User: What is the target, and where does the binder sit?

Advisor: It is a bacterial DNA alkylation repair protein. A 78-residue minibinder lays its first helix across a site of helices and loops, where glutamates mingle with hydrophobic side chains. All structures and binding outcomes here are computed, not measured.

User: The target sequence is: MTKNEIIEYLNKISSDKFKNNVVKMGIPEENSIGVSTGDIRKLAKKLGVSQTLSNELWETGYHEAKLLSVLIADTTMINFTYIDKIMKDVLSWDLCDHVCKNLIINIPNYERFIFEWCDDSRIYYKRASYCLIATTVMHNKNLVPEEIDRYLDLIKSYSDDDRPHVKKAISWALREIGKKDFNYQEKAIILAYEFCESSSKNMVWIGKNALKELETLVSVEERGRLITSNSKMGKKNRLLV

The starting binder is: MDERALFRIAFNVFKHRVRRFRLNGDANGLKETFKEFKKEYEVWRKAFKEYYKKYGDEELLEAFEELKRLMEETEAAL

Modelled complex:
Amino acid sequence: MTKNEIIEYLNKISSDKFKNNVVKMGIPEENSIGVSTGDIRKLAKKLGVSQTLSNELWETGYHEAKLLSVLIADTTMINFTYIDKIMKDVLSWDLCDHVCKNLIINIPNYERFIFEWCDDSRIYYKRASYCLIATTVMHNKNLVPEEIDRYLDLIKSYSDDDRPHVKKAISWALREIGKKDFNYQEKAIILAYEFCESSSKNMVWIGKNALKELETLVSVEERGRLITSNSKMGKKNRLLV
Amino acid sequence: MDERALFRIAFNVFKHRVRRFRLNGDANGLKETFKEFKKEYEVWRKAFKEYYKKYGDEELLEAFEELKRLMEETEAAL
Repeated sequence: MTKNEIIEYLNKISSDKFKNNVVKMGIPEENSIGVSTGDIRKLAKKLGVSQTLSNELWETGYHEAKLLSVLIADTTMINFTYIDKIMKDVLSWDLCDHVCKNLIINIPNYERFIFEWCDDSRIYYKRASYCLIATTVMHNKNLVPEEIDRYLDLIKSYSDDDRPHVKKAISWALREIGKKDFNYQEKAIILAYEFCESSSKNMVWIGKNALKELETLVSVEERGRLITSNSKMGKKNRLLV
Repeated sequence: MDERALFRIAFNVFKHRVRRFRLNGDANGLKETFKEFKKEYEVWRKAFKEYYKKYGDEELLEAFEELKRLMEETEAAL
């Protein structure tokens, strides 16, 4: 399918419900088609990998075309300069997370972005740092304790931020660190309580937000990470406290 | 960070460890946690009069009483 055929198809399957959701996230109406992420993923699977088509879709400016562009990108052809280019065009938290989870995480040495963006004045660059921390700790079985401790140091250092989508990403990163095991749950809880004692309202919010989940975590035999006690599997292992 | 904040953090860590070990049925972990926090409690108890005089904080007093109750409940569960 050509770029024009793809845009025509996206318009054909669009809905006002999904378009309103995209506009609500802050995307201009003229850049919103209104297609579910499920339908975008189905189309990406059908199209297969094409960096040429990925570039063409990104340049349309449509939100849904950017989501599709990321899914069909050739990660073997992507470099740090390309990532810098596309991050300038990221205007929503969902596209930020989508780029992190589906594109950046696959690039050799992507961890440099965590440290480069951890205190960036641009909202979605800083959000991406903590999204990458969260994604890394969820999926990288070879992550050593020293690396996780450095991520905790970033969270400790750069959490005084009043931007909601940055604060939420920091809390998310802290909670994912705390799901690794009981040692990291405790480290995350200690930091969250330190935040609750801060004079910064922003750090207090992050600490309180993270503690809601952190304090519910339990170990189950079928999982390599901790899970919330109110999940189906967590309820099976819950004991009286 | 002042002494009151350090106390609240330590108390909340103790509460969390007690909840975790009881939830997991870890009697040895519970026993070790109690012994560790009993030492810390004695340090805080001895210093409490000076901290209350310094800050006049009724919430600090209530927190010490809550910690005492939790210590007693934890000991009884050992």

Binder Arg17 forms a salt bridge with target Glu186, Arg19 grazes Glu215, and Asn24 rests on Phe182. Tell me if R17Y, R19E and N24D together compromise binding.

Advisor: Yes, predicted binding is severely compromised, and no reliable pose emerges. Removing two positive charges and adding two negative ones probably suits this acidic site poorly.

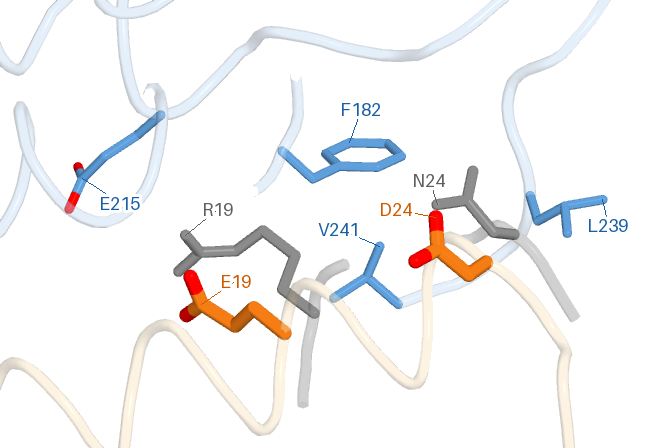
N24D and R19E are overlaid on the earlier pose near target Phe182 and Glu215, with old side chains gray, new ones orange and target residues blue. Dashes in these pictures mark polar contacts in a single prediction; the text goes by what most predictions agree on, which may be fewer bonds.

User: Binder Ala10 and Tyr41 make no lasting target contact. How does A10P with Y41F fare against the start?

Advisor: It is predicted to fare far worse, with no dependable placement. Proline may break the first helix, though its effect is not isolated.

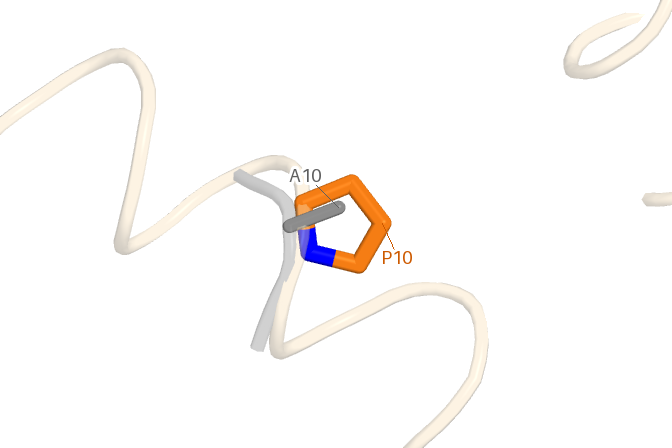
A10P is overlaid on the earlier pose, with no target residue nearby.

User: Consider N12G with K15F. Binder Asn12 lies against target Tyr193, while Lys15 has no steady partner. Does the pair raise, lower or preserve binding?

Advisor: It raises predicted binding and becomes the current lead. The Gly12 backbone hydrogen-bonds to Tyr193, and Phe15 stays unengaged. Binder Arg19 gains a salt bridge to Glu215, and His16 reaches Glu186. Losing a side chain may let the helix settle closer.

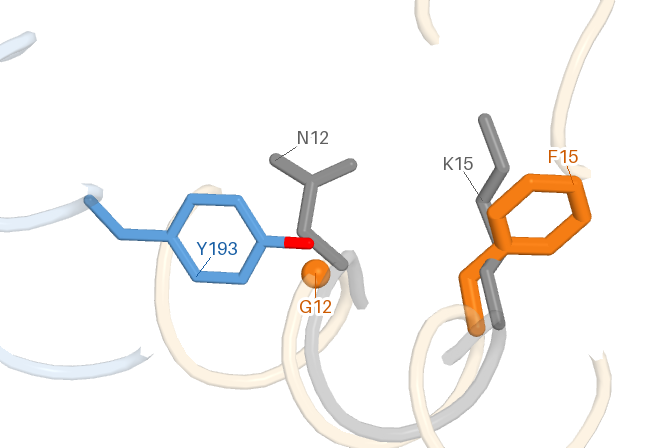
N12G and K15F appear with target Tyr193.

User: Binder Ala27, in a loop, brushes target Leu240. What is the expected outcome of A27K?

Advisor: Probably greatly diminished binding, with no trustworthy pose. A long, charged side chain may fit badly beside that leucine.

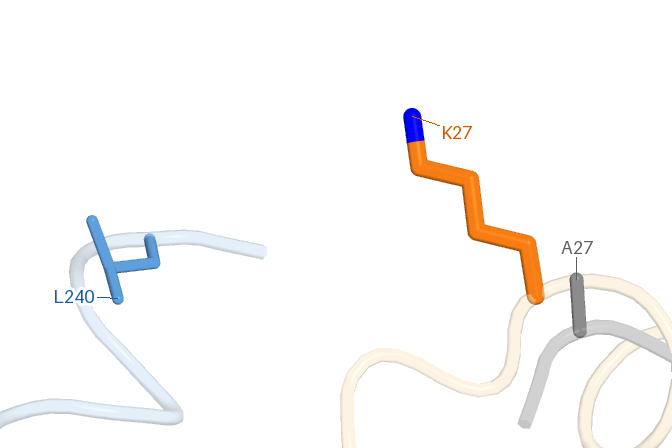
A27K appears with target Leu240.

User: Binder Met1 touches target Glu194, and Arg8 salt-bridges Glu197. With M1N and R8H, would the complex be more or less stable?

Advisor: Much less stable, as modelled. Asn1 disengages, while His8 touches Tyr193 and hydrogen-bonds to Glu197. The salt bridge and Gly12's hydrogen bond disappear, and both losses may contribute.

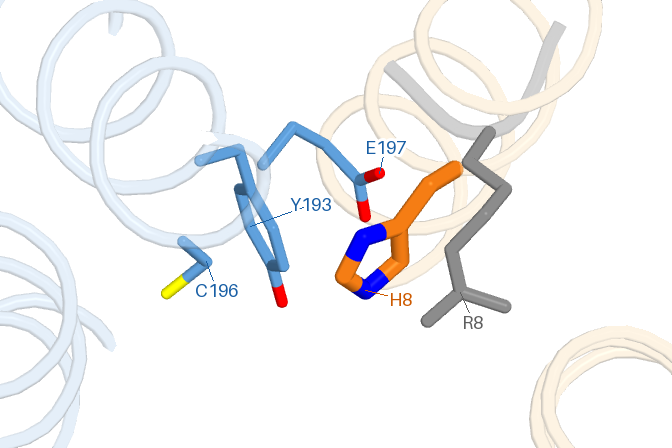
R8H appears with target Tyr193 and Glu197.

User: Binder Leu70, in the third helix, is off the interface. Is the L70K variant predicted to bind more strongly?

Advisor: Yes, it appears to, and it becomes the current lead. Lys70 has no steady target partner either, so contacts don't explain the gain.

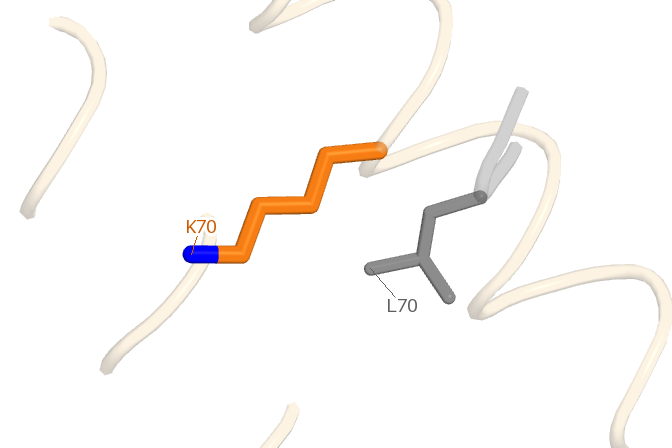
L70K is shown with the old binder overlaid on the new pose and no target residue nearby.

User: Binder His16 nestles against target Gln185, Glu186 and Ile189, and Arg17 pairs with Glu186. Tell me if H16Y with R17Q compromises binding.

Advisor: Yes, predicted binding falls sharply. Tyr16 keeps those neighbours and hydrogen-bonds to Gln185, but Gln17 offers Glu186 only a hydrogen bond, and binder Arg19 loses its salt bridge. Weaker charge pairing is a plausible cause.

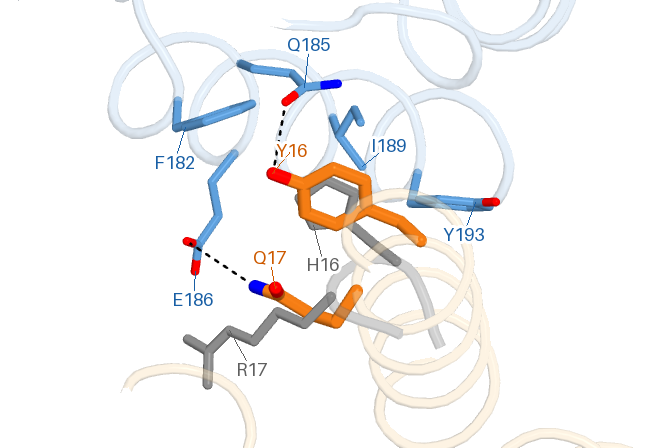
H16Y and R17Q appear with target Gln185, Glu186 and Ile189.

User: Binder Ile9 contacts target Tyr193, Glu194 and Glu197, while Arg19 leans on and salt-bridges Glu215. How does I9L with R19K compare with the current lead?

Advisor: It is predicted to fare worse. Leu9 reaches only Tyr193, and Lys19 keeps the bridge without the packing. Both preserve chemistry, suggesting that shape matters.

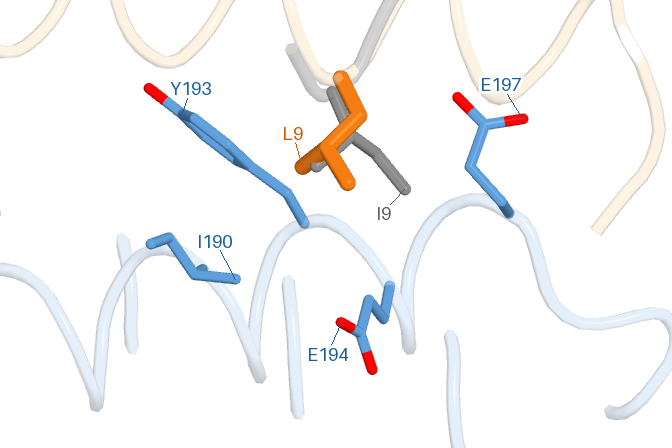
I9L appears with target Tyr193, Glu194 and Glu197.

User: Consider H16L, R17N and L78M. Binder His16 and Arg17 both meet target Glu186, while Leu78 has no regular contact. Is binding raised, lowered or preserved?

Advisor: Greatly lowered in the prediction, which finds no convincing pose. Losing Arg17's charge may be part of the reason.

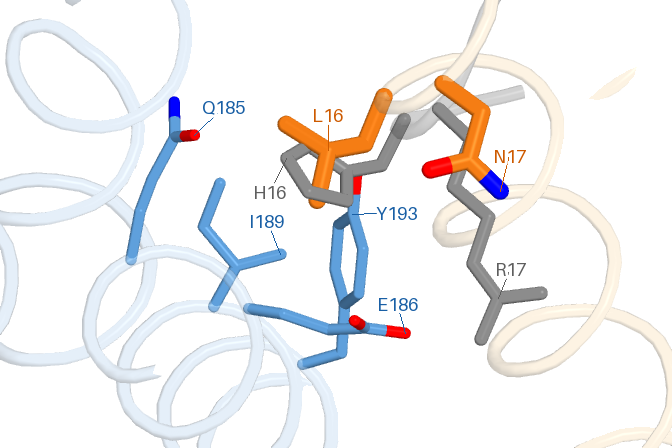
H16L and R17N appear with target Gln185, Glu186 and Ile189.

User: What is the expected outcome of H16F, R22K and L78F? Besides His16 and Leu78, this changes binder Arg22, which skims target Leu239 and Val241.

Advisor: Probably unchanged binding, so the current lead stays. Phe16 lies against Gln185, Ile189 and Glu215, Lys22 grazes Arg238, and Phe78 remains unengaged. The ring seems an adequate substitute, though new polar contacts from binder Arg20 could be compensating.

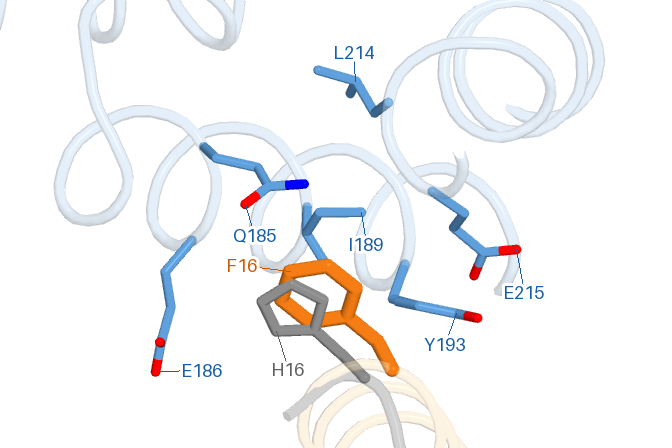
H16F appears with target Gln185, Ile189 and Glu215.

User: If I9V shortened the binder isoleucine spanning target Tyr193, Glu194 and Glu197, would the complex be more or less stable?

Advisor: Less stable, by prediction. Val9 no longer reaches Glu197, so isoleucine's extra carbon seems useful.

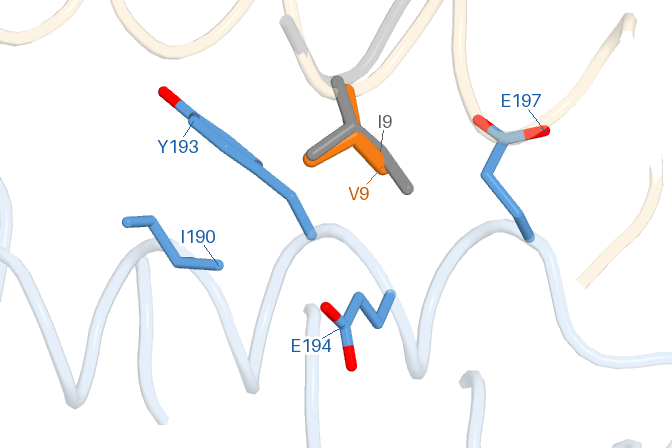
I9V appears with target Tyr193, Glu194 and Glu197.

User: Binder Val13 touches target Ile190, Arg17 bridges to Glu186, and Ala27 now lacks a steady contact. Is a variant with V13N, R17G and A27E predicted to bind more strongly?

Advisor: No, it appears to bind far more weakly, and its placement is uncertain. Lost charge, lost hydrophobic contact and a helix loosened by glycine could all contribute.

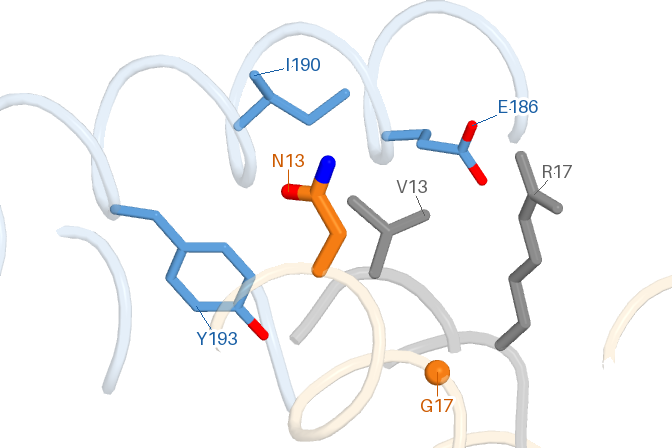
V13N and R17G are overlaid on the earlier pose near target Glu186 and Ile190.

User: Tell me if R17K alone, at that bridge to target Glu186, compromises binding.

Advisor: Yes, predicted binding weakens. Lys17 hardly reaches Glu186. Positive charge alone seems insufficient without arginine's length and broad guanidinium group, which fits the decline of every variant replacing it.

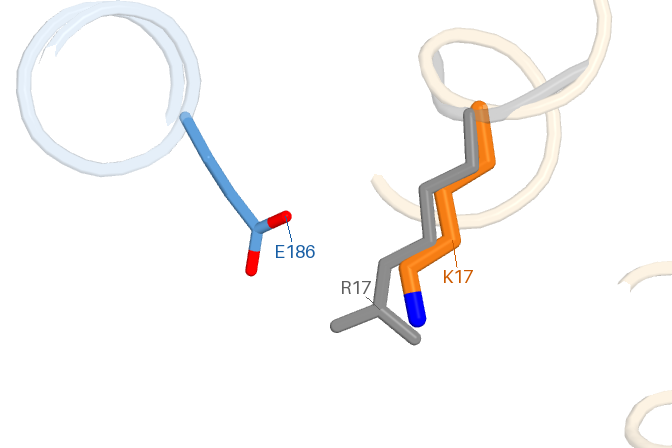
R17K appears with target Glu186.

User: Binder Asp26, Leu30 and Ala77 have no persistent target contacts. How does a variant with D26L, L30F and A77L fare?

Advisor: It is predicted to fare better and becomes the current lead. Leu26 meets target Leu239, Leu77 meets Leu239 and Leu240, and Phe30 stays off the interface. Binder Arg20 also gains a bridge to Glu186, while Met1 and Val13 lose their contacts. The new hydrophobic patch probably helps, but no single mutation can be credited.

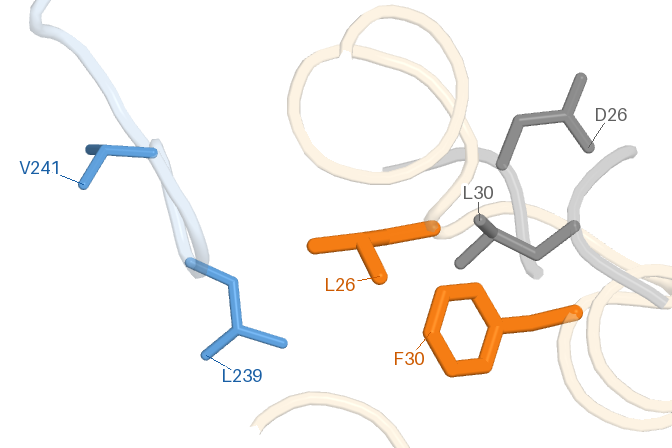
D26L and L30F appear with target Leu239 and Val241.

User: Consider K53E, at a second-helix binder position away from the target. Does it raise, lower or preserve binding?

Advisor: It preserves predicted binding and is not carried forward. Glu53 also lacks a target partner, which probably makes the charge reversal harmless.

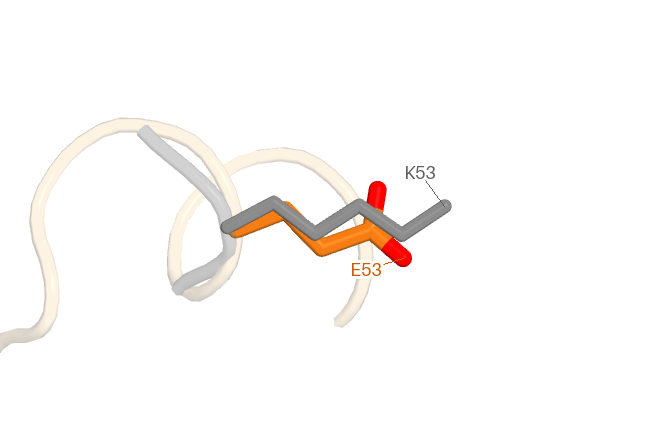
K53E appears with no target residue nearby.

User: Binder Asn24 now touches target Phe182 and Val218 and hydrogen-bonds to the backbone of Leu217 and Ser219, while Leu26 rests on Leu239. What is the expected outcome of N24F with L26I?

Advisor: Probably much diminished binding. Phe24 merely brushes Val241, and Ile26 loses contact. Phenylalanine cannot make asparagine's side-chain hydrogen bonds, which likely accounts for part of the drop.

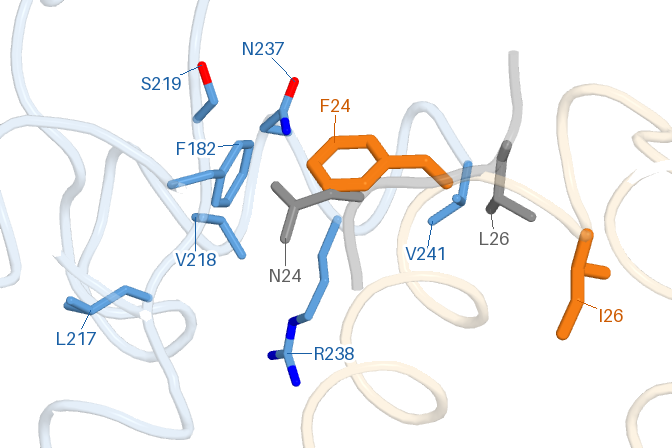
N24F and L26I appear with target Phe182, Leu217, Val218, Ser219 and Val241.

User: Binder Ala5 touches target Glu197, and Arg20 lies on Phe182 while bridging to Glu186. With A5R and R20Q, would the complex be more or less stable?

Advisor: Far less stable, as computed. Arg5 touches Glu197 without forming a salt bridge, and Gln20 keeps Phe182 but loses Glu186. That lost pairing may be responsible, as may the bulk at position 5.

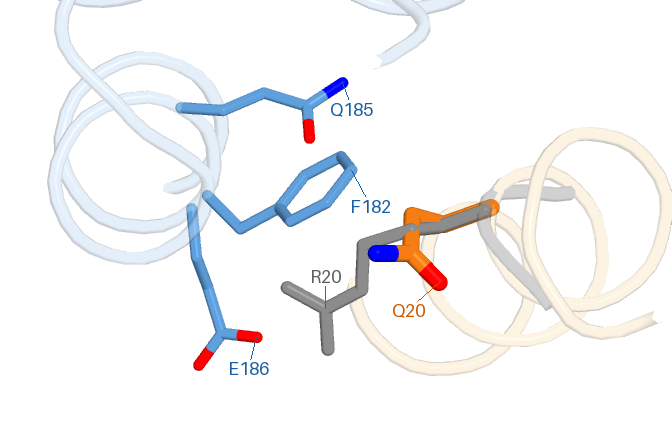
R20Q appears with target Phe182, Gln185 and Glu186.

User: Which design ranks highest overall?

Advisor: The one carrying N12G, K15F, D26L, L30F, L70K and A77L, which has a confidently modelled interface and far better predicted binding than the start.

Its sequence is: MDERALFRIAFGVFFHRVRRFRLNGLANGFKETFKEFKKEYEVWRKAFKEYYKKYGDEELLEAFEELKRKMEETEALL

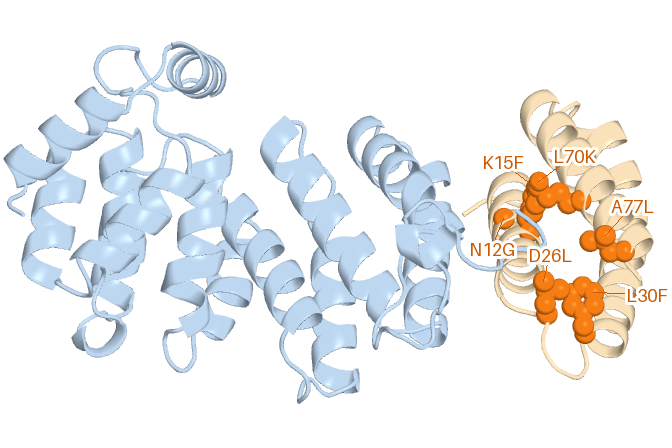
The final complex shows the target in pale blue and the binder in pale orange, with side chains that differ from the start as orange spheres.

User: What does this target want from a binder?

Advisor: The predictions favor a helix that presents arginines to the target's glutamates: binder Arg8 to Glu197, Arg17 and Arg20 to Glu186, and Arg19 to Glu215. Among these, they favor isoleucine at 9 against target Tyr193, Glu194 and Glu197, possibly glycine at 12, and histidine or perhaps phenylalanine at 16 against Gln185 and Ile189. Arg17 and Ile9 have the clearest support, since each is also changed alone.

At the target's loops, they favor binder Asn24 for hydrogen bonds to the backbone, Leu23 against Val218, and leucines at 26 and 77 over the patch formed by Leu239 and Leu240. Binder Lys70 helps for reasons the contacts don't reveal.

They disfavor replacing the bridging arginines, even with lysine at 17, shortening Ile9, or putting lysine at 27. The combined variants also suggest avoiding proline within the first helix and a bulky or acidic residue at 24.